# Redesigning a three-helix minibinder, step by step

The target is an ANTAR domain-containing protein from Actinomycetes.

Target sequence: MAITAPAPLPEHEPTAAPGGASLEGVASGLADLDDVAWSSLDQLSRALRIDERDLEATLVGILAAAVELVDGVDAAGLNLLIRGKFLPQVVLGAAPPVLDALQQRTGTGPCIDASREQRTIEITDTTTDERWPEFVREARGLGVASMLCIPLWVDERKLGSLSLYAGRTGVFDDTSRNVTTLFATHAALALADAQRTDQLRRVVANRDVIGQAKGILMATRRITADEAFDVLRVTSQHLNRKLVDVAEVVAATGTLPGGEPSGDAGAVDHDGRG

Starting binder sequence: MKKLKEIFEEFYENWKENGKDEEDFEDFAEDLLDIVAFYSEELLLKLVEIYNYYNTFGELDEEKILEEFKKEVEKY

Modelled complex:
């Protein structure tokens, strides 16, 4: 594929390129690495693609690689910001769960702010940073002396942030920021793809169960596929139950939940004539 | 296609009458996607994109999602 001009971002984010997950942001972040660093990162990146079936394992692998590759880092966390809610996804180490819970309770903090503002946030020294007083106080108590938060996003979609935690001050330099941006970019792409794939997989799996239920109703009630589908939908709405859940009951028992027995298969022991 | 439009309106009215919180909307949206899958893969893909776009903006915008869904259903 020939290099094309990257699509402009819909929101104005002039400083997001080094920390962003766009193709433009990736290219900018990668330009500063030397050949040896590039070879090492490429080898590690290939190893991180060990299992496309399991998003959690992929994200844990990305965090583990970042902790291993960025000297001085002890812990890492990845979290989403969806509909204004801060949702931790994966962690390595003891400090991130505690600090994530604090940010959830207070509604503010470096990880949340990196996500919301879509910018890189660094705490060089938790003893001197005053932006989040409650957060840095808790962080110091956990042995966290410095942090780096890189935003996660793909194109126009803001996803969250990836955070690295270190027990010493001043751990993060340009190389570590660029390396972390590479891993954040990879994580963001995996998250976006998994979200789309997960929804489509769910729909495909549900289609199978709903099709089974339709077939049972078609046979037992001598109705068309459209009519069977209508029965399932109306039942779902009347019972305030998900369509797939109604279909699952029919597939498992031959009987609609909530009272209208199917003809022969599910009702033979129950009522005989329904 | 006329049938799908009727189904969409029926589901929308039910959601309005019985609840409007985020959990009720997510169940509604998943049911609609499951229904659409029996009618059109192309429409399904479009609705999935719409849902993900507005669901990951930092706020779930139920009214906007429904507005965009209706537009796509009417085209099909």
């Amino acid at each position: 594929m020939a290099i094309t001009a990257p699509a402009p971002l819909p929101e104005h984010e002039p400083t997001a390129a080094p920390g962003g997950a766009s193709l433009e942001g990736v290219a900018s972040g990668l330009a500063d690495l030397d050949d040896v660093a590039w070879s090492s990162l490429d080898q590690l990146s290939r190893a991180l693609r060990i299992d496309e079936r399991d998003l959690e394992a992929t994200l844990v692998g990305i965090l583990a690689a970042a902790v291993e590759l960025v000297d001085g880092v002890d812990a890492a966390g990845l979290n989403l910001l969806i509909r204004g809610k801060f949702l931790p996804q994966v962690v390595l180490g003891a400090a991130p769960p505690v600090l994530d819970a604090l940010q959830q309770r207070t509604g503010t903090g470096p990880c949340i702010d990196a996500s919301r503002e879509q910018r890189t946030i660094e705490i060089t020294d938790t003893t001197t940073d005053e932006r989040w007083p409650e957060f840095v106080r808790e962080a110091r108590g956990l042995g966290v002396a410095s942090m780096l938060c890189i935003p996660l996003w793909v194109d126009e979609r803001k996803l969250g942030s990836l955070s690295l935690y270190a027990g010493r001050t001043g751990v993060f330099d340009d190389t570590s920021r660029n390396v972390t941006t590479l891993f954040a970019t990879h994580a963001a792409l995996a998250l976006a793809d998994a979200q789309r794939t997960d929804q489509l997989r769910r729909v495909v799996a549900n289609r199978d169960v709903i099709g089974q239920a339709k077939g049972i109703l078609m046979a037992t009630r001598r109705i068309t596929a459209d009519e069977a589908f209508d029965v399932l939908r109306v039942t779902s709405q009347h019972l305030n139950r998900k369509l797939v859940d109604v279909a699952e009951v029919v597939a498992a028992t031959g009987t609609l939940p909530g009272g209208e027995p199917s003809g022969d298969a599910g009702a033979v022991d129950h009522d005989g004539r329904g | 296609m006329k049938k799908l439009k009727e189904i969409f309106e029926e589901f929308y009215e039910n959601w309005k009458e019985n609840g409007k919180d985020e959990e009720d909307f997510e169940d509604f949206a998943e049911d609609l996607l499951d229904i659409v899958a029996f009618y059109s893969e192309e429409l399904l893909l479009k609705l999935v994109e719409i849902y993900n776009y507005y669901n990951t903006f930092g706020e779930l915008d139920e009214e906007k999602i429904l507005e965009e869904f209706k537009k796509e259903v009417e085209k099909y």

The structures are computer predictions, and so are the binding changes, which reflect how favorably a structure prediction model rated each variant's interface; nothing was measured.

## Step 1: positions 11, 30 and 31

We began with serine in place of Phe11, lysine in place of Glu30 and tyrosine in place of Asp31. With these replacements, the binder may well have bound the target less avidly, according to the model. Phe11, on helix 1, had packed against the target's Gln237. On helix 2, Glu30 had paired its charge with Lys242, while Asp31 had touched Lys242 and Leu243. The variant's pose was too uncertain to read new contacts. One likely factor is that two acids facing a lysine had gone, one of them for another positive charge. The starting design remained the running best.

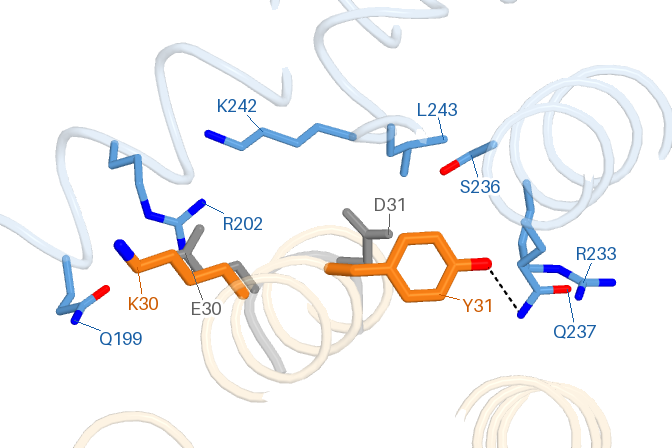
Tyrosine in place of Asp31 and lysine in place of Glu30, with old side chains gray, new ones orange and target residues blue, including Arg202, Lys242 and Leu243. These views use one predicted model apiece and draw its polar contacts as dashes; the text follows the consensus of the predictions, so the two can differ.

## Step 2: positions 11, 34 and 52

This step put histidine in place of Phe11, lysine in place of Asp34 and phenylalanine in place of Asn52. The consequence for predicted complex formation was a large loss. Asp34, on helix 2, had formed a salt bridge with the target's Arg202 and a hydrogen bond with Asn206. Asn52, on helix 3, had sat against Gln195 and hydrogen-bonded to Gln199. Again, the model could not place the variant dependably. Lysine at 34 would probably repel Arg202, but the three replacements can't be separated. None was kept.

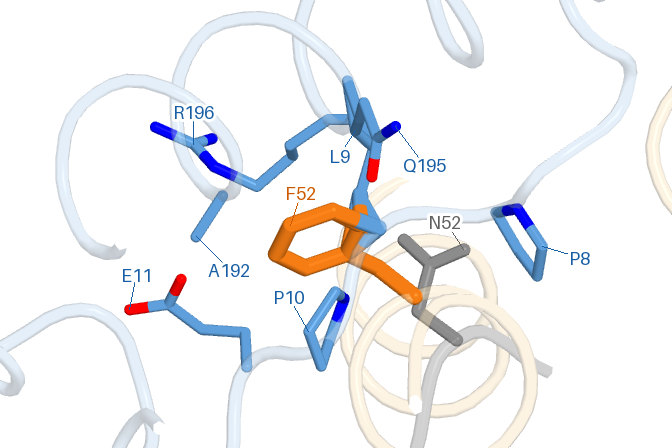
Phenylalanine in place of Asn52, near the target's Ala192, Gln195 and Arg196.

## Step 3: position 30

Here aspartate stood in place of Glu30, alone. Predicted target engagement was comparable to the running best. Glu30 had bridged to the target's Lys242 and packed on Arg202; Asp30 kept the salt bridge and rested on Lys242 instead. The shorter side chain carries the same negative charge, which probably explains the small effect. The replacement was not carried forward.

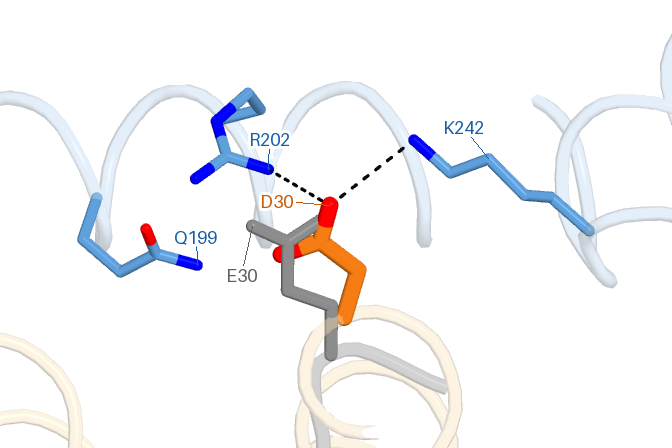
Aspartate in place of Glu30, with the target's Gln199, Arg202 and Lys242.

## Step 4: position 37

Next came serine in place of Ala37, in the middle of helix 2. It raised the binder's predicted affinity for the target, and it became part of the running best. Ala37 had made only slight contact with the target's Val203 and Arg207. At Ser37, the backbone, not the new side chain, hydrogen-bonded to Arg207. Elsewhere, the binder's Thr56 now packed on Gln195. Serine's small size may have let it fit this close spot, though the contacts don't show what its hydroxyl added.

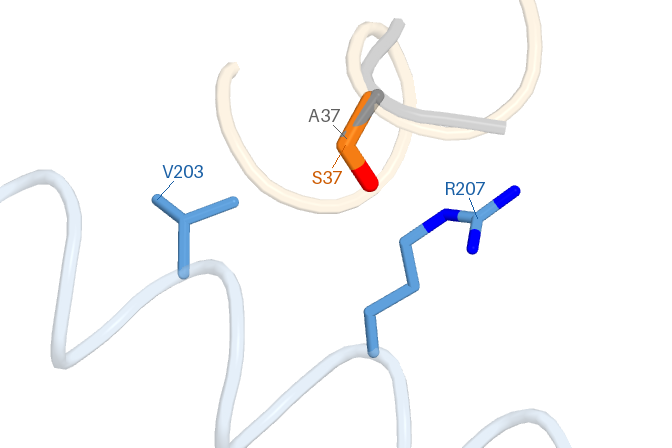
Serine in place of Ala37, beside the target's Val203 and Arg207.

## Step 5: positions 38, 49 and 57

On that new background, proline took the place of Phe38, aspartate of Glu49 and alanine of Phe57. With the trio, the binder may well have bound less avidly, the model suggested. Phe38, on helix 2, had packed on the target's Arg207, Ile210 and Phe229; Pro38 held no lasting contact. Asp49, on helix 3, kept its salt bridge with Arg196. In the loop, Phe57 had covered Leu159 and Gln195, whereas Ala57 paired through its backbone with Leu81 and Lys158. The whole pose shifted. Losing a large aromatic side chain at 38 probably hurt, but the step doesn't isolate it. The running best stood.

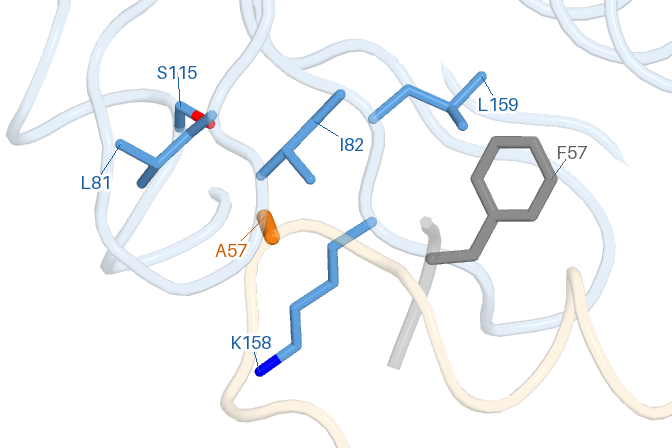
Alanine in place of Phe57, with the target's Leu81, Lys158 and Leu159, the old binder laid onto the new pose.

## Step 6: positions 23 and 42

Serine in place of Glu23, on helix 2, was joined by tryptophan in place of Glu42, on helix 3. The consequence for complex formation was, by prediction, a large loss. Yet Glu23 had made no lasting contact with the target, and Glu42 had only grazed the target's Met1. The variant had no reliable pose, so its contacts can't explain the drop. Neither replacement was kept.

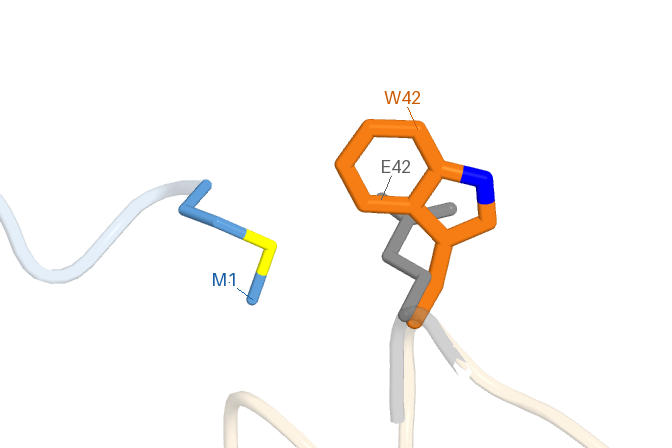
Tryptophan in place of Glu42, near the target's Met1, the variant laid onto the earlier design's pose.

## Step 7: position 31

Now a single replacement: asparagine in place of Asp31. Predicted target engagement was reduced relative to the running best. Asp31 had packed on the target's Lys242 and Leu243, its side chain hydrogen-bonding to the backbone of Leu243. Asn31 kept that bond and the Lys242 contact, but no longer packed on Leu243. Phe11 also lost Gln237, and Ile35 lost Leu243. Asparagine is close to aspartate in size but has no charge, so the missing negative charge beside Lys242 is a reasonable suspect. Asp31 stayed.

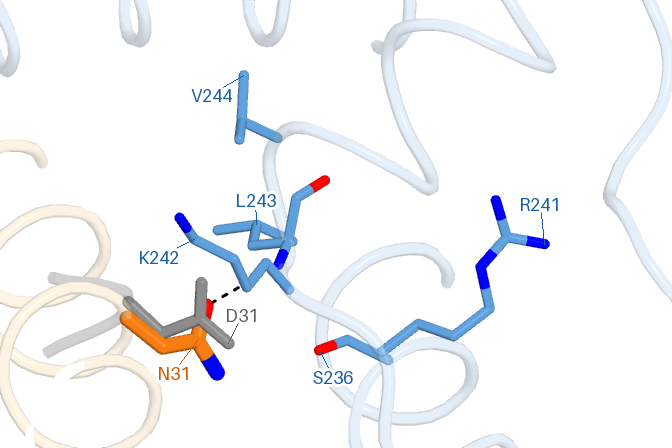
Asparagine in place of Asp31, with the target's Lys242 and Leu243.

## Step 8: position 34

The same kind of exchange followed one helical turn along: asparagine in place of Asp34. It lowered the binder's predicted affinity sharply. Strikingly, Asn34 kept every listed contact of its own, the hydrogen bond to the target's Asn206 and the packing on Asn206 and Ile210. Losses appeared elsewhere: Leu44 left Leu200, Val48 left Gln199 and Thr56 left Gln195. Local contacts therefore don't explain the size of the drop; the lost negative charge, in a region rich in arginine, may contribute. Asp34 stayed.

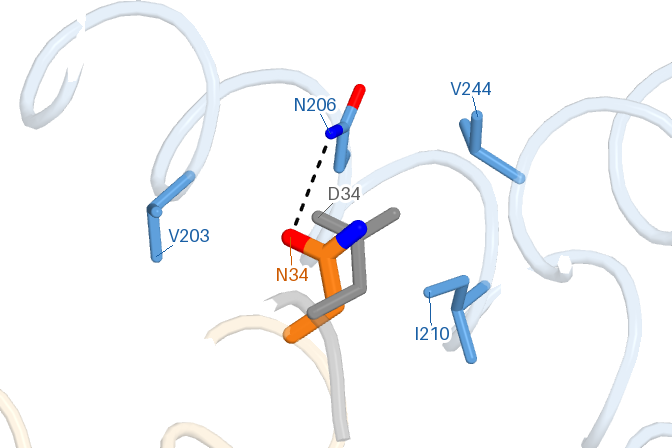
Asparagine in place of Asp34, with the target's Val203, Asn206 and Ile210.

## Step 9: position 49

This step brought tryptophan in place of Glu49. With it, the binder may well have bound the target just as before, in the model's view. Glu49 had packed on the target's Ile3 and bridged to Arg196. Trp49 gave up both and settled on Val154, Arg157 and Ala192, as the pose shifted. The broad aromatic surface probably made up for the lost charge pair. Glu49 was retained.

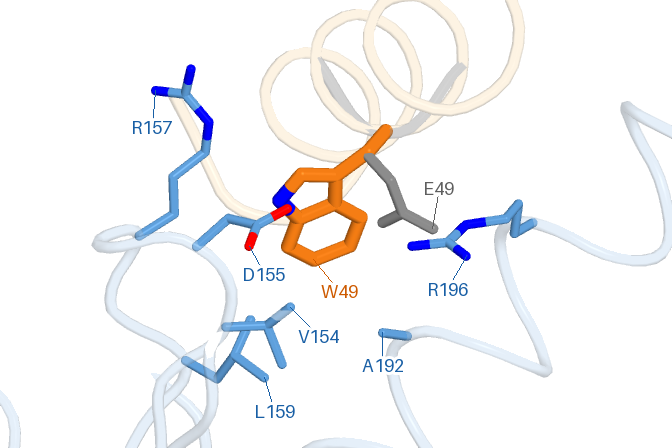
Tryptophan in place of Glu49, with the target's Val154, Arg157 and Ala192, the old binder laid onto the new pose.

## Step 10: positions 52 and 58

Valine in place of Asn52 came together with aspartate in place of Gly58, in the loop after helix 3. The consequence for predicted complex formation was a gain, and both replacements joined the running best. Asn52 had packed on the target's Gln195; Val52 reached Gln195 and Gln199. At 58, the backbone pairing moved from Arg83 to Gly84. Thr56 lost its contact with Gln195. Val52's wider packing may have helped, but the pair can't be split.

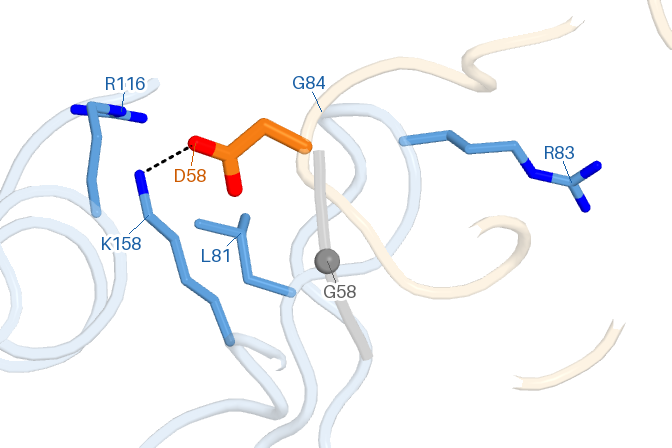
Aspartate in place of Gly58, with the target's Arg83, Gly84 and Lys158, the old binder laid onto the new pose.

## Step 11: positions 18 and 27

From there, leucine replaced Asn18, near the end of helix 1, and asparagine replaced Asp27, on helix 2. Predicted target engagement was comparable to the running best. Position 18 had no lasting contact before or after. Asp27 had packed on the target's Lys242, and Asn27 did too. That contact apparently did not depend on charge. Neither replacement was kept.

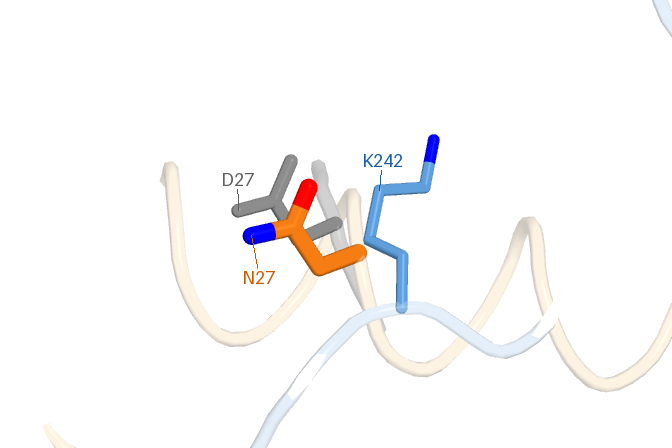
Asparagine in place of Asp27, beside the target's Lys242.

## Step 12: positions 18, 26 and 54

Leucine in place of Asn18 returned, with isoleucine in place of Glu26 and phenylalanine in place of Tyr54. Together they left the binder's predicted affinity about where it was. Leu18 only brushed the target's Asn240, Ile26 only brushed Arg83, and position 54 touched nothing lastingly in either form. With so little contact at stake, a small effect is unsurprising. The running best was unchanged.

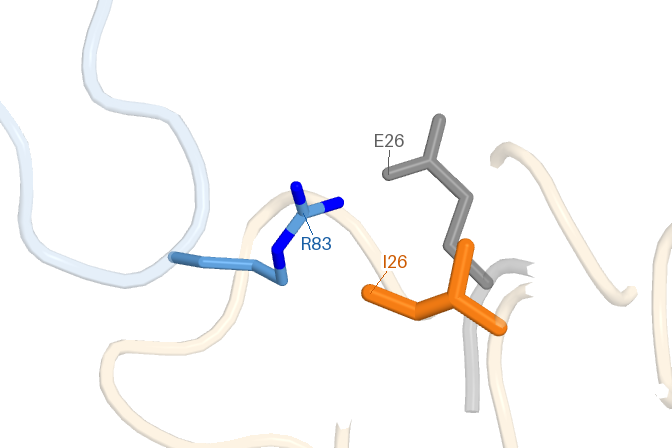
Isoleucine in place of Glu26, near the target's Arg83.

## Step 13: positions 11, 45 and 57

Three replacements came next: glutamate in place of Phe11, glutamate in place of Leu45 and glycine in place of Phe57. With them, the binder may well have bound the target more avidly, the model predicted, and all three were carried forward. Phe11 had packed on the target's Arg233. Glu11 formed a salt bridge with that arginine and a hydrogen bond with Gln237. Leu45, on helix 3, had packed on Leu200, which Glu45 hardly met. Gly57 gave up a backbone pairing with Arg83 for light contact with several strand residues. The opposite charges of Glu11 and Arg233 are the likeliest help, though the step doesn't prove it.

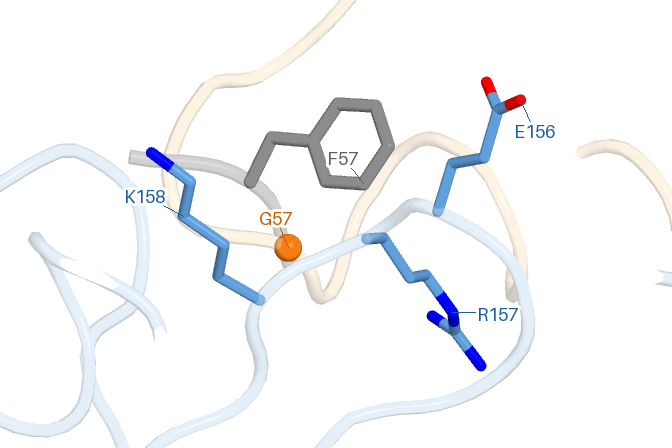
Glycine in place of Phe57, with the target's Glu156, Arg157 and Lys158.

## Step 14: positions 7 and 14

Two helix 1 positions changed: valine in place of Ile7 and tyrosine in place of Asn14. The predicted consequence for complex formation was no real difference. Val7 still packed on the target's Arg233, as Ile7 had. Tyr14 kept Asn14's packing on Gln237 and added a side-chain hydrogen bond to that residue's backbone. The extra bond brought no visible benefit, and the contacts don't say why. Ile7 and Asn14 stayed.

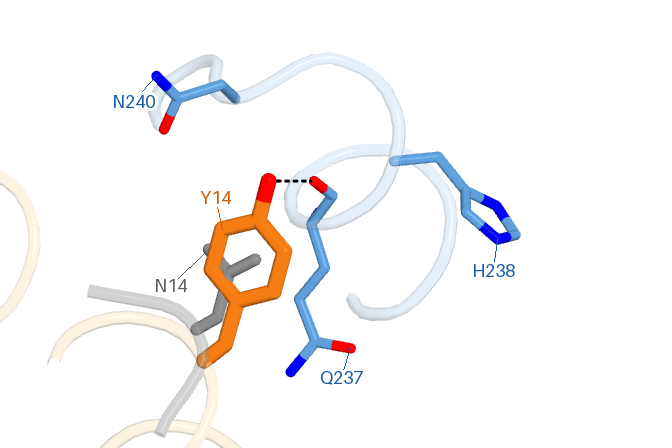
Tyrosine in place of Asn14, with the target's Gln237, His238 and Asn240.

## Step 15: positions 31 and 41

Proline now stood in place of Asp31, and leucine in place of Glu41, at the start of helix 3. Predicted target engagement was reduced relative to the running best. Pro31 still touched the target's Lys242, but lost Leu243 altogether, both the packing and the hydrogen bond to its backbone. Glu30's salt bridge with Lys242 also disappeared. Glu41 had barely met Arg207, and Leu41 did not hold it. Proline brings no charge to Lys242, which may be part of the loss. Both were dropped.

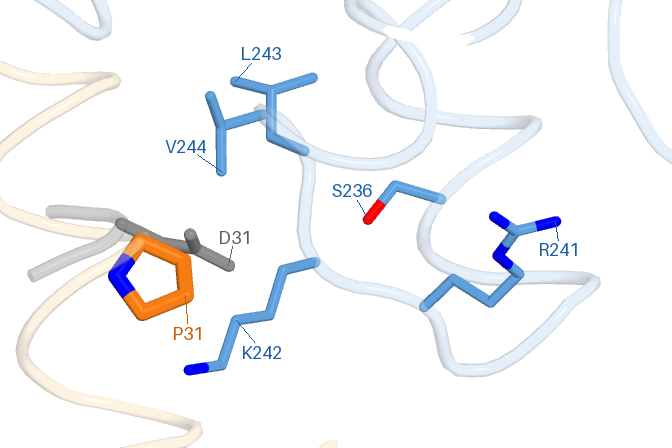
Proline in place of Asp31, with the target's Lys242 and Leu243.

## Step 16: positions 1, 34 and 58

Alanine in place of Met1, methionine in place of Asp34 and glutamine in place of Asp58 made up this step. Together they lowered the binder's predicted affinity. Met1 had packed on the target's Asp226; Ala1 did not. Met34 touched more residues, including Val203 and Arg207, but lost the hydrogen bond to Asn206. Asp58 had paired through its backbone with Arg83 and Lys158, and its side chain had bonded to the backbone of Gly84; Gln58 turned to Ser115 and Lys158. Losing two acids among basic residues may have counted against it. The running best held.

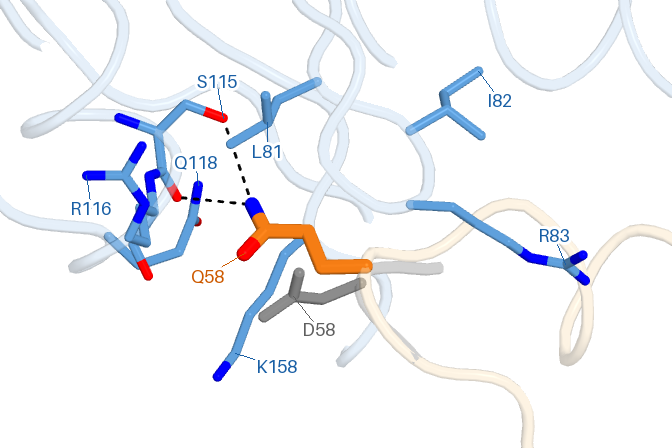
Glutamine in place of Asp58, with the target's Arg83, Ser115 and Lys158.

## Step 17: position 56

Serine in place of Thr56, in the loop, was a small change. With it, the binder may well have bound the target just as before, by the model's estimate. Thr56 had hydrogen-bonded to the target's Arg157 and Gln195 and packed on Gln195. Ser56 kept only the bond to Arg157. Both side chains carry a hydroxyl, which may be why so little changed. Thr56 stayed.

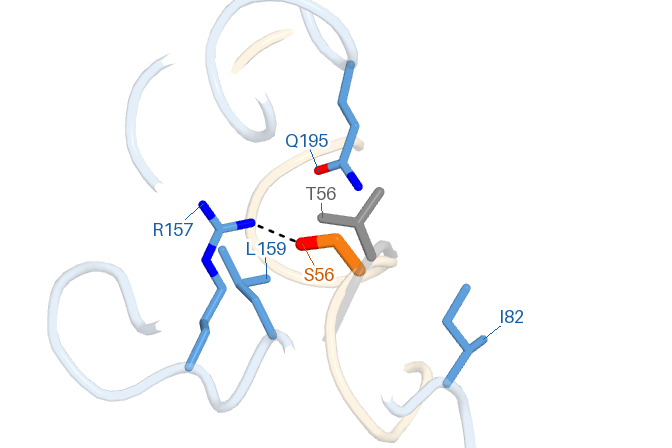
Serine in place of Thr56, with the target's Arg157 and Gln195.

## The overall best

The overall best was the design from step 13, predicted to bind far better than the start. It carries Ser37, Val52, Asp58, Glu11, Glu45 and Gly57.

Final binder sequence: MKKLKEIFEEEYENWKENGKDEEDFEDFAEDLLDIVSFYSEELLEKLVEIYVYYNTGDELDEEKILEEFKKEVEKY

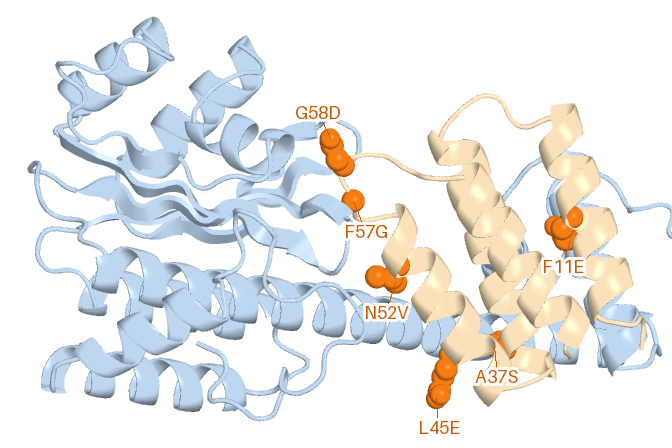
The whole final complex, target pale blue and binder pale orange, with side chains that differ from the start as orange spheres.

## What this target wants from a binder

The predictions favor acids on helix 2 facing the target's basic residues. Asp31 and Asp34 matter most: each lost ground when asparagine alone replaced it, and no other replacement there came out ahead. Position 30 also suits an acid, and aspartate served as well as glutamate. On helix 1, Glu10 and Glu11 both engage Arg233, though glutamate at 11 was only tried in company.

Between these charges, the model places nonpolar side chains: Ile35 and Phe38 against Phe229, and Leu44 and Val48 against Leu200. Of these, only Phe38 was replaced, in a losing group, so keeping them is a cautious choice. Position 52 seems to prefer a modest nonpolar side chain such as valine over phenylalanine, again with doubt from grouped changes. Serine at 37 was favored on its own. In the loop, aspartate at 58 and glycine at 57 appeared in gaining groups, and either threonine or serine serves at 56.

What to avoid, on these predictions, is removing the negative charge at 31 or 34, even when the contacts look intact.